# Mutations in an antibody Fv designed against an acyl carrier protein

Target, an acyl carrier protein from Burkholderiales: MDNHDKLRHAFTEVMKLDAARVTDALAYGEAPEWDSLAHMALVAELENAFGLMLDTEDIIAMSSVAEIRRILGRLGVQF

Starting Fv, numbered sequentially along each chain: VH: QVQLQQPGTDLVKPGASVKLSCKASGYDITKYLIHWVKQRPGQGLEWIGNIFAALGFINQNEKFKNKATLTVDKSSSTAYMHLSSLTSEDSAVYYCAISRRGFHYWGQGTTLTVSS VL: DIVMTQSQKFMSTSVGDRVSVTCKASQNVGPRFAWYQQKPGQSPKALIYSATNRASGVPDRFTGSGSGTDFTLTISDVQSEDLTEYFCEQNSLLGSTFGGGTKLEIK

Nothing was measured at the bench; all structures and effects on binding were a model's predictions.

Step 1. The heavy-chain mutation L to P at position 55 replaced a leucine that grazed target Y28, S36, H39, M40, I59 and I60. The variant scored far below the starting design, which remained the current lead. No reliable complex emerged. Proline restricts the backbone and lacks an amide hydrogen, so it may have distorted CDR-H2.

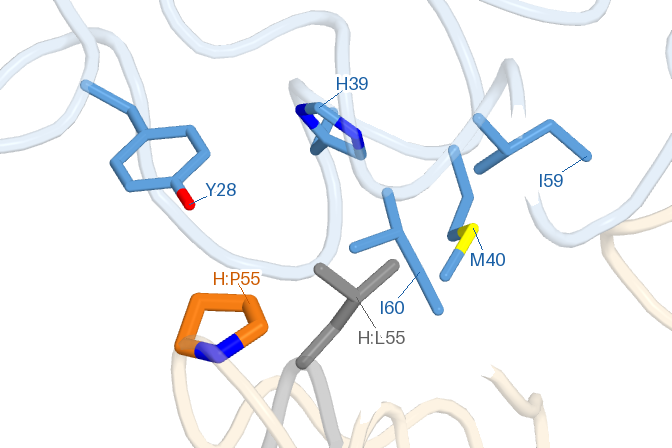
Heavy-chain L to P at position 55, with the old side chain gray, the new one orange, and target Y28, H39, M40, I59 and I60 blue. These views use one predicted model apiece and draw its polar contacts as dashes; the discussion ignores those that don't recur across predictions.

Step 2. Heavy-chain F to M at position 52, F to A at 57 and R to S at 101 accompanied light-chain P to S at 31. Heavy-chain F52 had rested on target M40, T56, I59 and I60, and F57 on target S36, L37 and M40. The arginine had brushed target M53 and D55, and the proline had met E47 and M53. The calculation strongly disfavored the set and gave no dependable binding mode, perhaps because both rings around target M40 were gone.

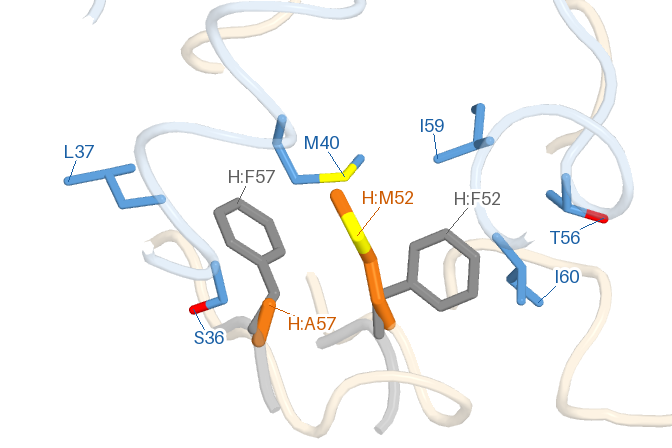
Heavy-chain F to M at position 52 and F to A at 57, overlaid on the earlier pose with target S36, L37, M40, T56, I59 and I60.

Step 3. The heavy-chain mutations were L to Y at position 55, R to I at 101 and G to I at 102. All replaced lightly contacting residues, the glycine lying by target M53. Binding was predicted to be severely impaired. The antibody could not be placed with confidence, leaving crowding by tyrosine or lost glycine flexibility as conjectures.

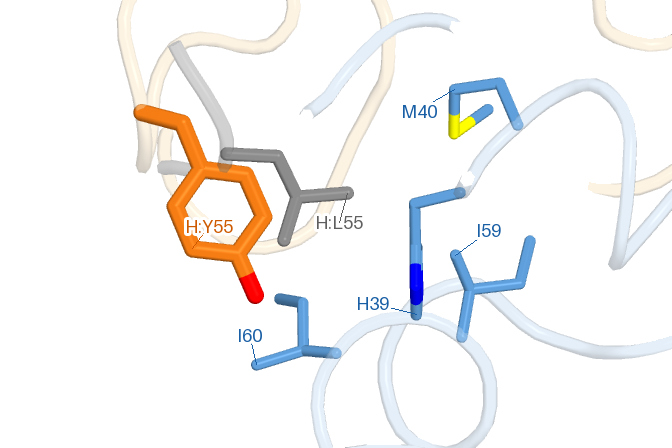
Heavy-chain L to Y at position 55, overlaid on the earlier pose with target H39, M40, I59 and I60.

Step 4. Heavy-chain F to D at position 52 and R to W at 101 were combined with light-chain L to Y at 94. The leucine had covered target A41 and, like the phenylalanine, M40. By the model, this variant was much less likely to bind. Its geometry was unresolved, but a carboxylate would probably be costly to bury against this largely nonpolar patch.

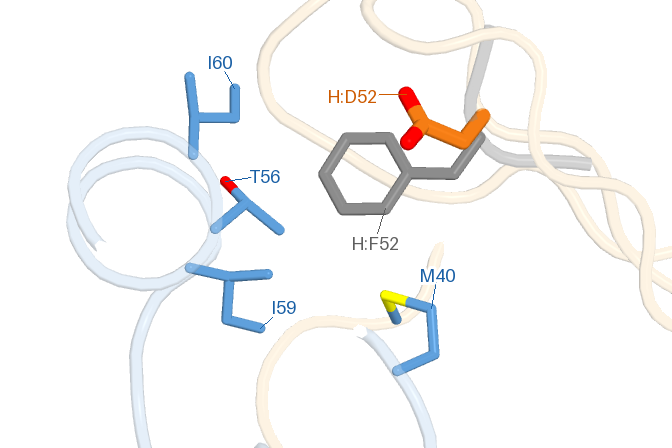
Heavy-chain F to D at position 52, overlaid on the earlier pose with target M40, T56, I59 and I60.

Step 5. This step made heavy-chain Y to G at position 32, L to G at 55, F to L at 57 and R to Y at 101. Only the phenylalanine had packed firmly, against target S36, L37 and M40. The result fell far below the current lead, without a trustworthy complex. The new glycines may have loosened their loops.

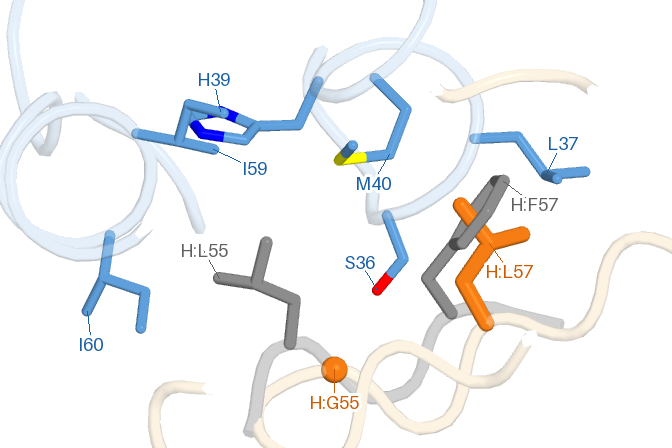
Heavy-chain F to L at position 57 and L to G at 55, near target S36, L37, H39, M40, I59 and I60.

Step 6. Heavy-chain F to I at position 52, G to L at 56 and F to L at 57 came with light-chain P to F at 31. The glycine backbone had hydrogen-bonded to target S36, and both phenylalanines had touched M40. Predicted binding diminished sharply. Heavy-chain I52 kept only target M40 and T56, and L57 only M40, while light-chain F31 found no stable partner. Hydrogen bonds to target S36 and T56 also disappeared, suggesting a general erosion of the interface.

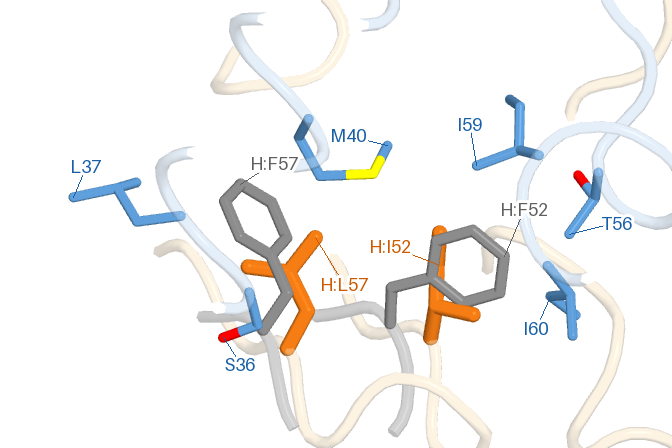
Heavy-chain F to I at position 52 and F to L at 57, near target S36, L37, M40, T56, I59 and I60.

Step 7. Heavy-chain F to L at position 52 and L to W at 55 joined light-chain S to M at 50 and L to N at 93. The serine had skimmed target M53, and light-chain L93 had lain against target M40 and V43. The combination was heavily disfavored by the calculation. The tryptophan reached target Y28, H39, I60 and S63, and the methionine met M53. However, heavy-chain L52 held only target I60, and light-chain N93 lost target V43. Peripheral gains apparently could not offset thinner central packing.

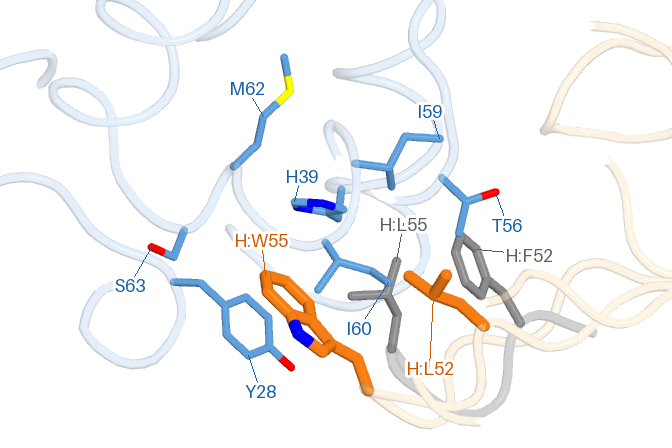
Heavy-chain L to W at position 55 and F to L at 52, near target Y28, H39, T56, I59, I60, M62 and S63.

Step 8. Heavy-chain R to W at position 101 and G to S at 102, both beside target M53, were paired with light-chain L to V at 94, over target M40 and A41. The variant scored level with the current lead and was not kept. The tryptophan settled on target M53 and D55, and light-chain Y49 and S50 also engaged target M53, but the valine lost A41. Gains and losses may have cancelled.

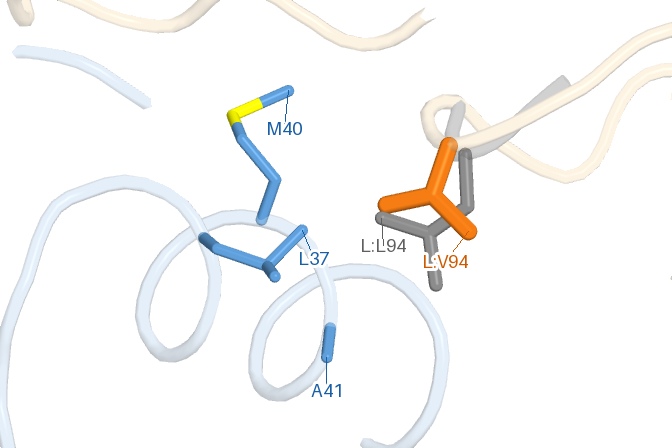
Light-chain L to V at position 94, near target L37, M40 and A41.

Step 9. The mutations were heavy-chain K to L at position 31 and G to S at 56, and light-chain L to I at 93. The lysine had contacted target I60 and made a backbone hydrogen bond to T56. They were predicted to impair binding. The serine preserved the bond to target S36 and the isoleucine added A44, but the leucine lost the bond to T56. Removing a positive charge near target E57 may also have mattered.

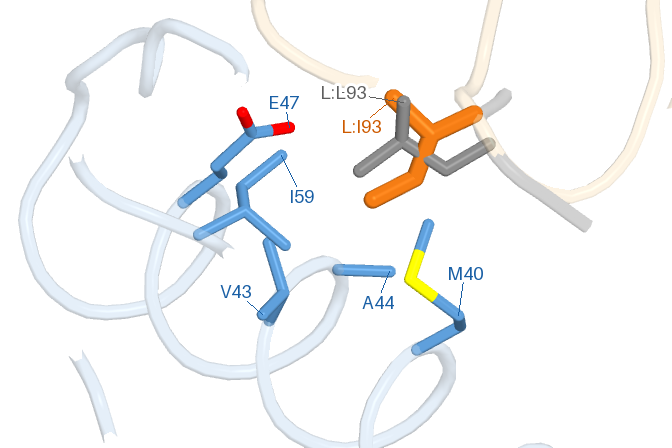
Light-chain L to I at position 93, near target M40, V43, A44, E47 and I59.

Step 10. Heavy-chain F to Y at position 52 and G to S at 102 were made with light-chain G to K at 30. The phenylalanine had covered the patch around target I59, and the light-chain glycine had grazed target N48. The model rated binding far less likely and settled on no clear arrangement. The serine had appeared in step 8 without net harm, casting suspicion on the other mutations.

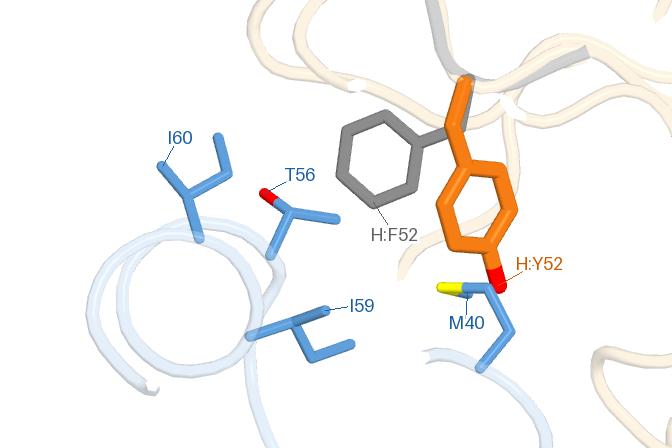
Heavy-chain F to Y at position 52, overlaid on the earlier pose with target M40, T56, I59 and I60.

Step 11. Heavy-chain F to Y at position 52 recurred with light-chain P to E at 31 and L to G at 94. The proline had contacted target E47 and M53, and the leucine M40 and A41. This design scored far below the current lead and yielded no credible complex. A buried hydroxyl, repulsion from target E47 and lost leucine packing were all plausible causes.

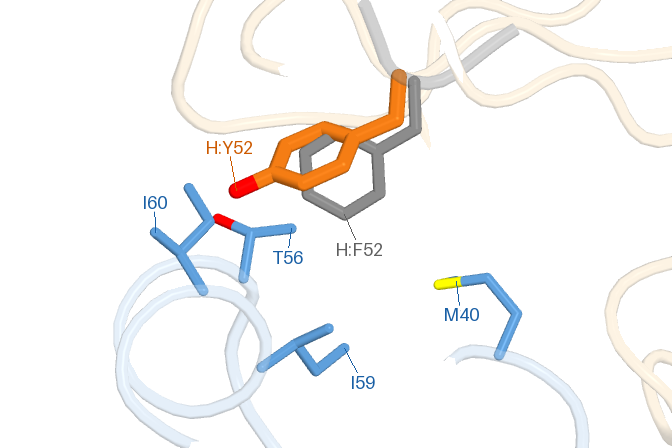
Heavy-chain F to Y at position 52, superposed on the earlier pose beside target M40, T56, I59 and I60.

Step 12. Heavy-chain K to R at position 31 changed only the residue touching target T56 and I60. It was predicted to boost binding, and the variant became the current lead. Arginine kept both contacts and added a salt bridge to target E57, while heavy-chain A54 closed onto target I60. The broad guanidinium group probably reached the carboxylate more readily than the lysine amine had.

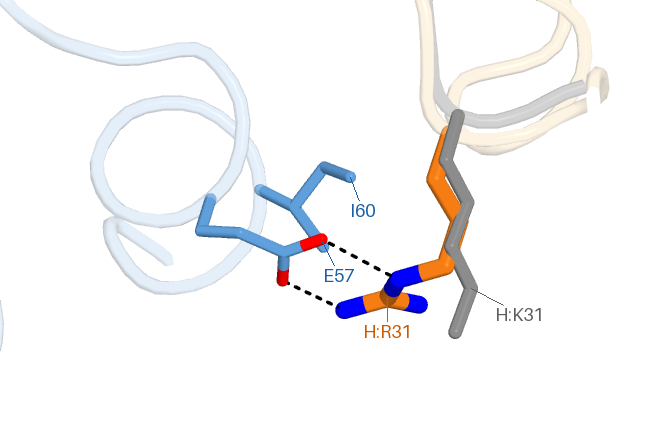
Heavy-chain K to R at position 31, near target E57 and I60.

Step 13. Heavy-chain L to F at position 55 accompanied light-chain G to A at 30, P to M at 31 and L to P at 94. In the current lead, heavy-chain L55 lay against target H39 and formed a backbone hydrogen bond to Y28, while the light-chain residues bordered target N48, M53, M40 and A41. A large loss of binding was predicted. No reliable structure explained it, although removing one proline and adding another could have reshaped the light-chain loops.

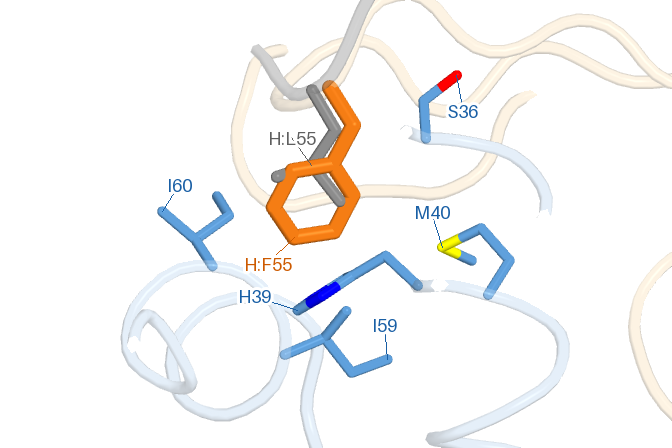
Heavy-chain L to F at position 55, overlaid on the earlier pose with target S36, H39, M40, I59 and I60.

Step 14. Heavy-chain F to L at position 52 and A to D at 53 were combined with light-chain L to Y at 93. The phenylalanine had covered target M40, T56, I59 and I60, the alanine had no lasting contact, and the leucine had met target M40, V43 and I59. The calculation favored this variant, making it the current lead. Light-chain Y93 kept the leucine's partners, extended over target A44 and E47, and hydrogen-bonded to E47. Heavy-chain L52 gave up only target I59, and heavy-chain D53 stayed unengaged. The tyrosine may have outweighed lost hydrogen bonds to target T56 and L54, although it was never tested alone.

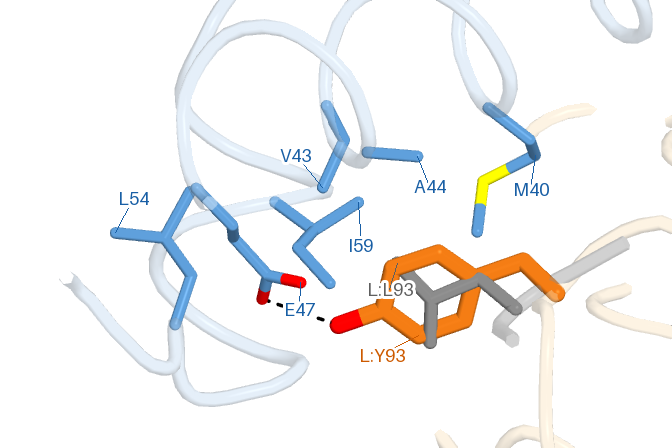
Light-chain L to Y at position 93, near target M40, V43, A44, E47, L54 and I59.

Step 15. Heavy-chain R to H at position 31 and L to Y at 52 came with light-chain L to E at 94. The old residues had respectively engaged target E57 and I60; M40, T56 and I60; and A41. The variant scored far below the current lead. The tyrosine hydrogen-bonded to the target T56 backbone, but the histidine lost the salt bridge and the glutamate made no steady contact. Those losses probably contributed.

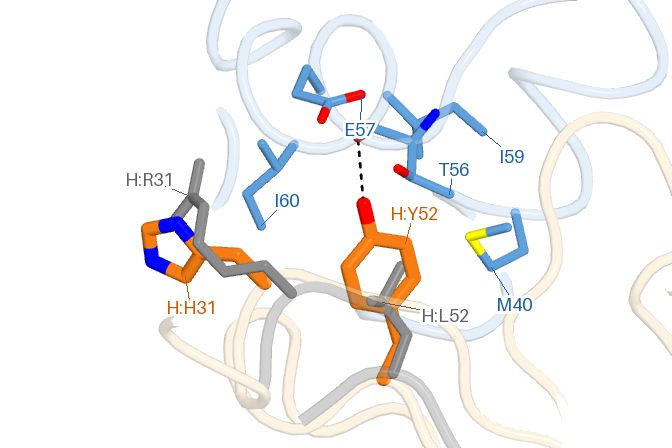
Heavy-chain L to Y at position 52 and R to H at 31, near target M40, T56, E57, I59 and I60.

Step 16. Heavy-chain Y to W at position 27, Y to L at 32 and F to V at 103 joined light-chain G to K at 30. Of the old residues, only heavy-chain Y32 had even brushed the target, at T56. The set was predicted to improve binding and was carried forward. The new heavy-chain residues made no persistent contacts, and the lysine merely grazed target N48. Elsewhere, heavy-chain R101 gained packing against target D55, and light-chain P31 against target N48. Contacts at the mutated sites did not explain the gain, which may have reflected shifted loops.

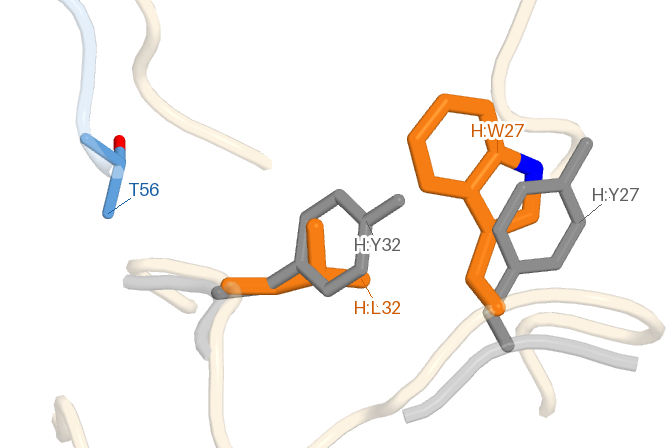
Heavy-chain Y to L at position 32 and Y to W at 27, shown with target T56.

Step 17. Heavy-chain L to D at position 33 was made with light-chain K to N at 30, P to G at 31 and Y to N at 93. The leucine had skimmed target T56, the lysine and proline had bordered N48, and the tyrosine had spanned M40 to E47 and reached I59. By the model, the variant was less likely to bind, and it was dropped. Light-chain N93 retained only target M40, and packing against target N48 and D55 was lost. As in step 7, asparagine seemed too small and polar for this site.

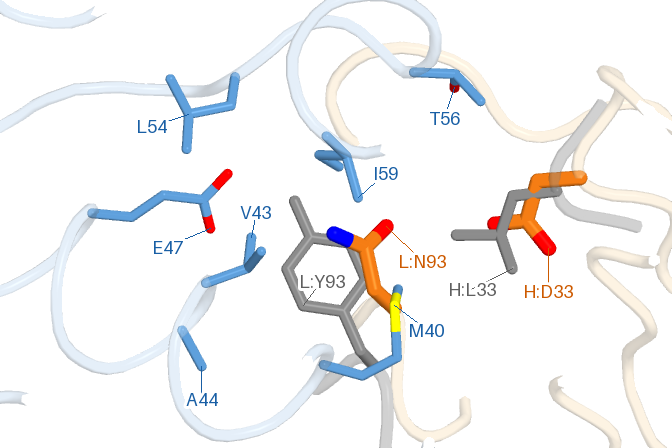
Light-chain Y to N at position 93 and heavy-chain L to D at 33, near target M40, V43, A44, E47, L54, T56 and I59.

The best design came from step 16, carried the mutations of steps 12, 14 and 16, and scored far above the starting Fv, with a confidently predicted interface.

Final sequence: VH: QVQLQQPGTDLVKPGASVKLSCKASGWDITRLLIHWVKQRPGQGLEWIGNILDALGFINQNEKFKNKATLTVDKSSSTAYMHLSSLTSEDSAVYYCAISRRGVHYWGQGTTLTVSS VL: DIVMTQSQKFMSTSVGDRVSVTCKASQNVKPRFAWYQQKPGQSPKALIYSATNRASGVPDRFTGSGSGTDFTLTISDVQSEDLTEYFCEQNSYLGSTFGGGTKLEIK

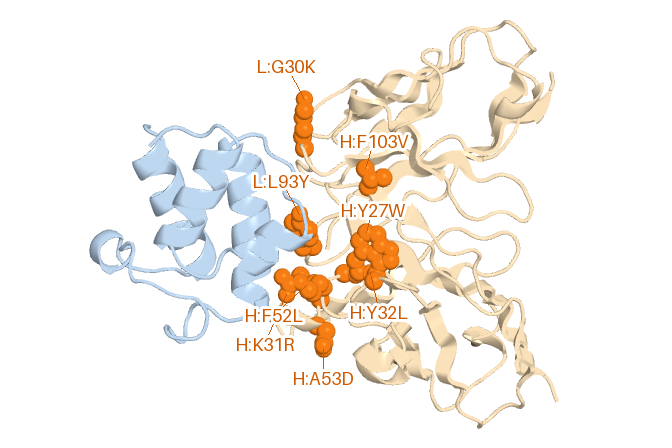
The final complex, with the target pale blue, the binder pale orange and side chains that differ from the start as orange spheres.

Overall, the predictions favored nonpolar cover for the target surface formed by L37, M40, A41, V43, I59 and I60. Heavy-chain L52, A54, L55 and F57 and light-chain Y93 and L94 supplied it, with the tyrosine also offering a hydroxyl to target E47. The backbone of heavy-chain L55 and G56 hydrogen-bonded to target Y28 and S36. Around this patch, the favored design paired arginines with acids: heavy-chain R31 with target E57, heavy-chain R101 with target D55, and light-chain R32 with target E47.

The calculation disfavored proline at heavy-chain position 55, and every other replacement there also belonged to a lower-scoring variant. With the caveat that these were tested only in combination, the predictions also argued against tyrosine or aspartate at heavy-chain 52, smaller side chains at heavy-chain 57, loss of the positive charge at heavy-chain 31, replacement of light-chain P31, asparagine at light-chain 93, and glutamate at light-chain 94.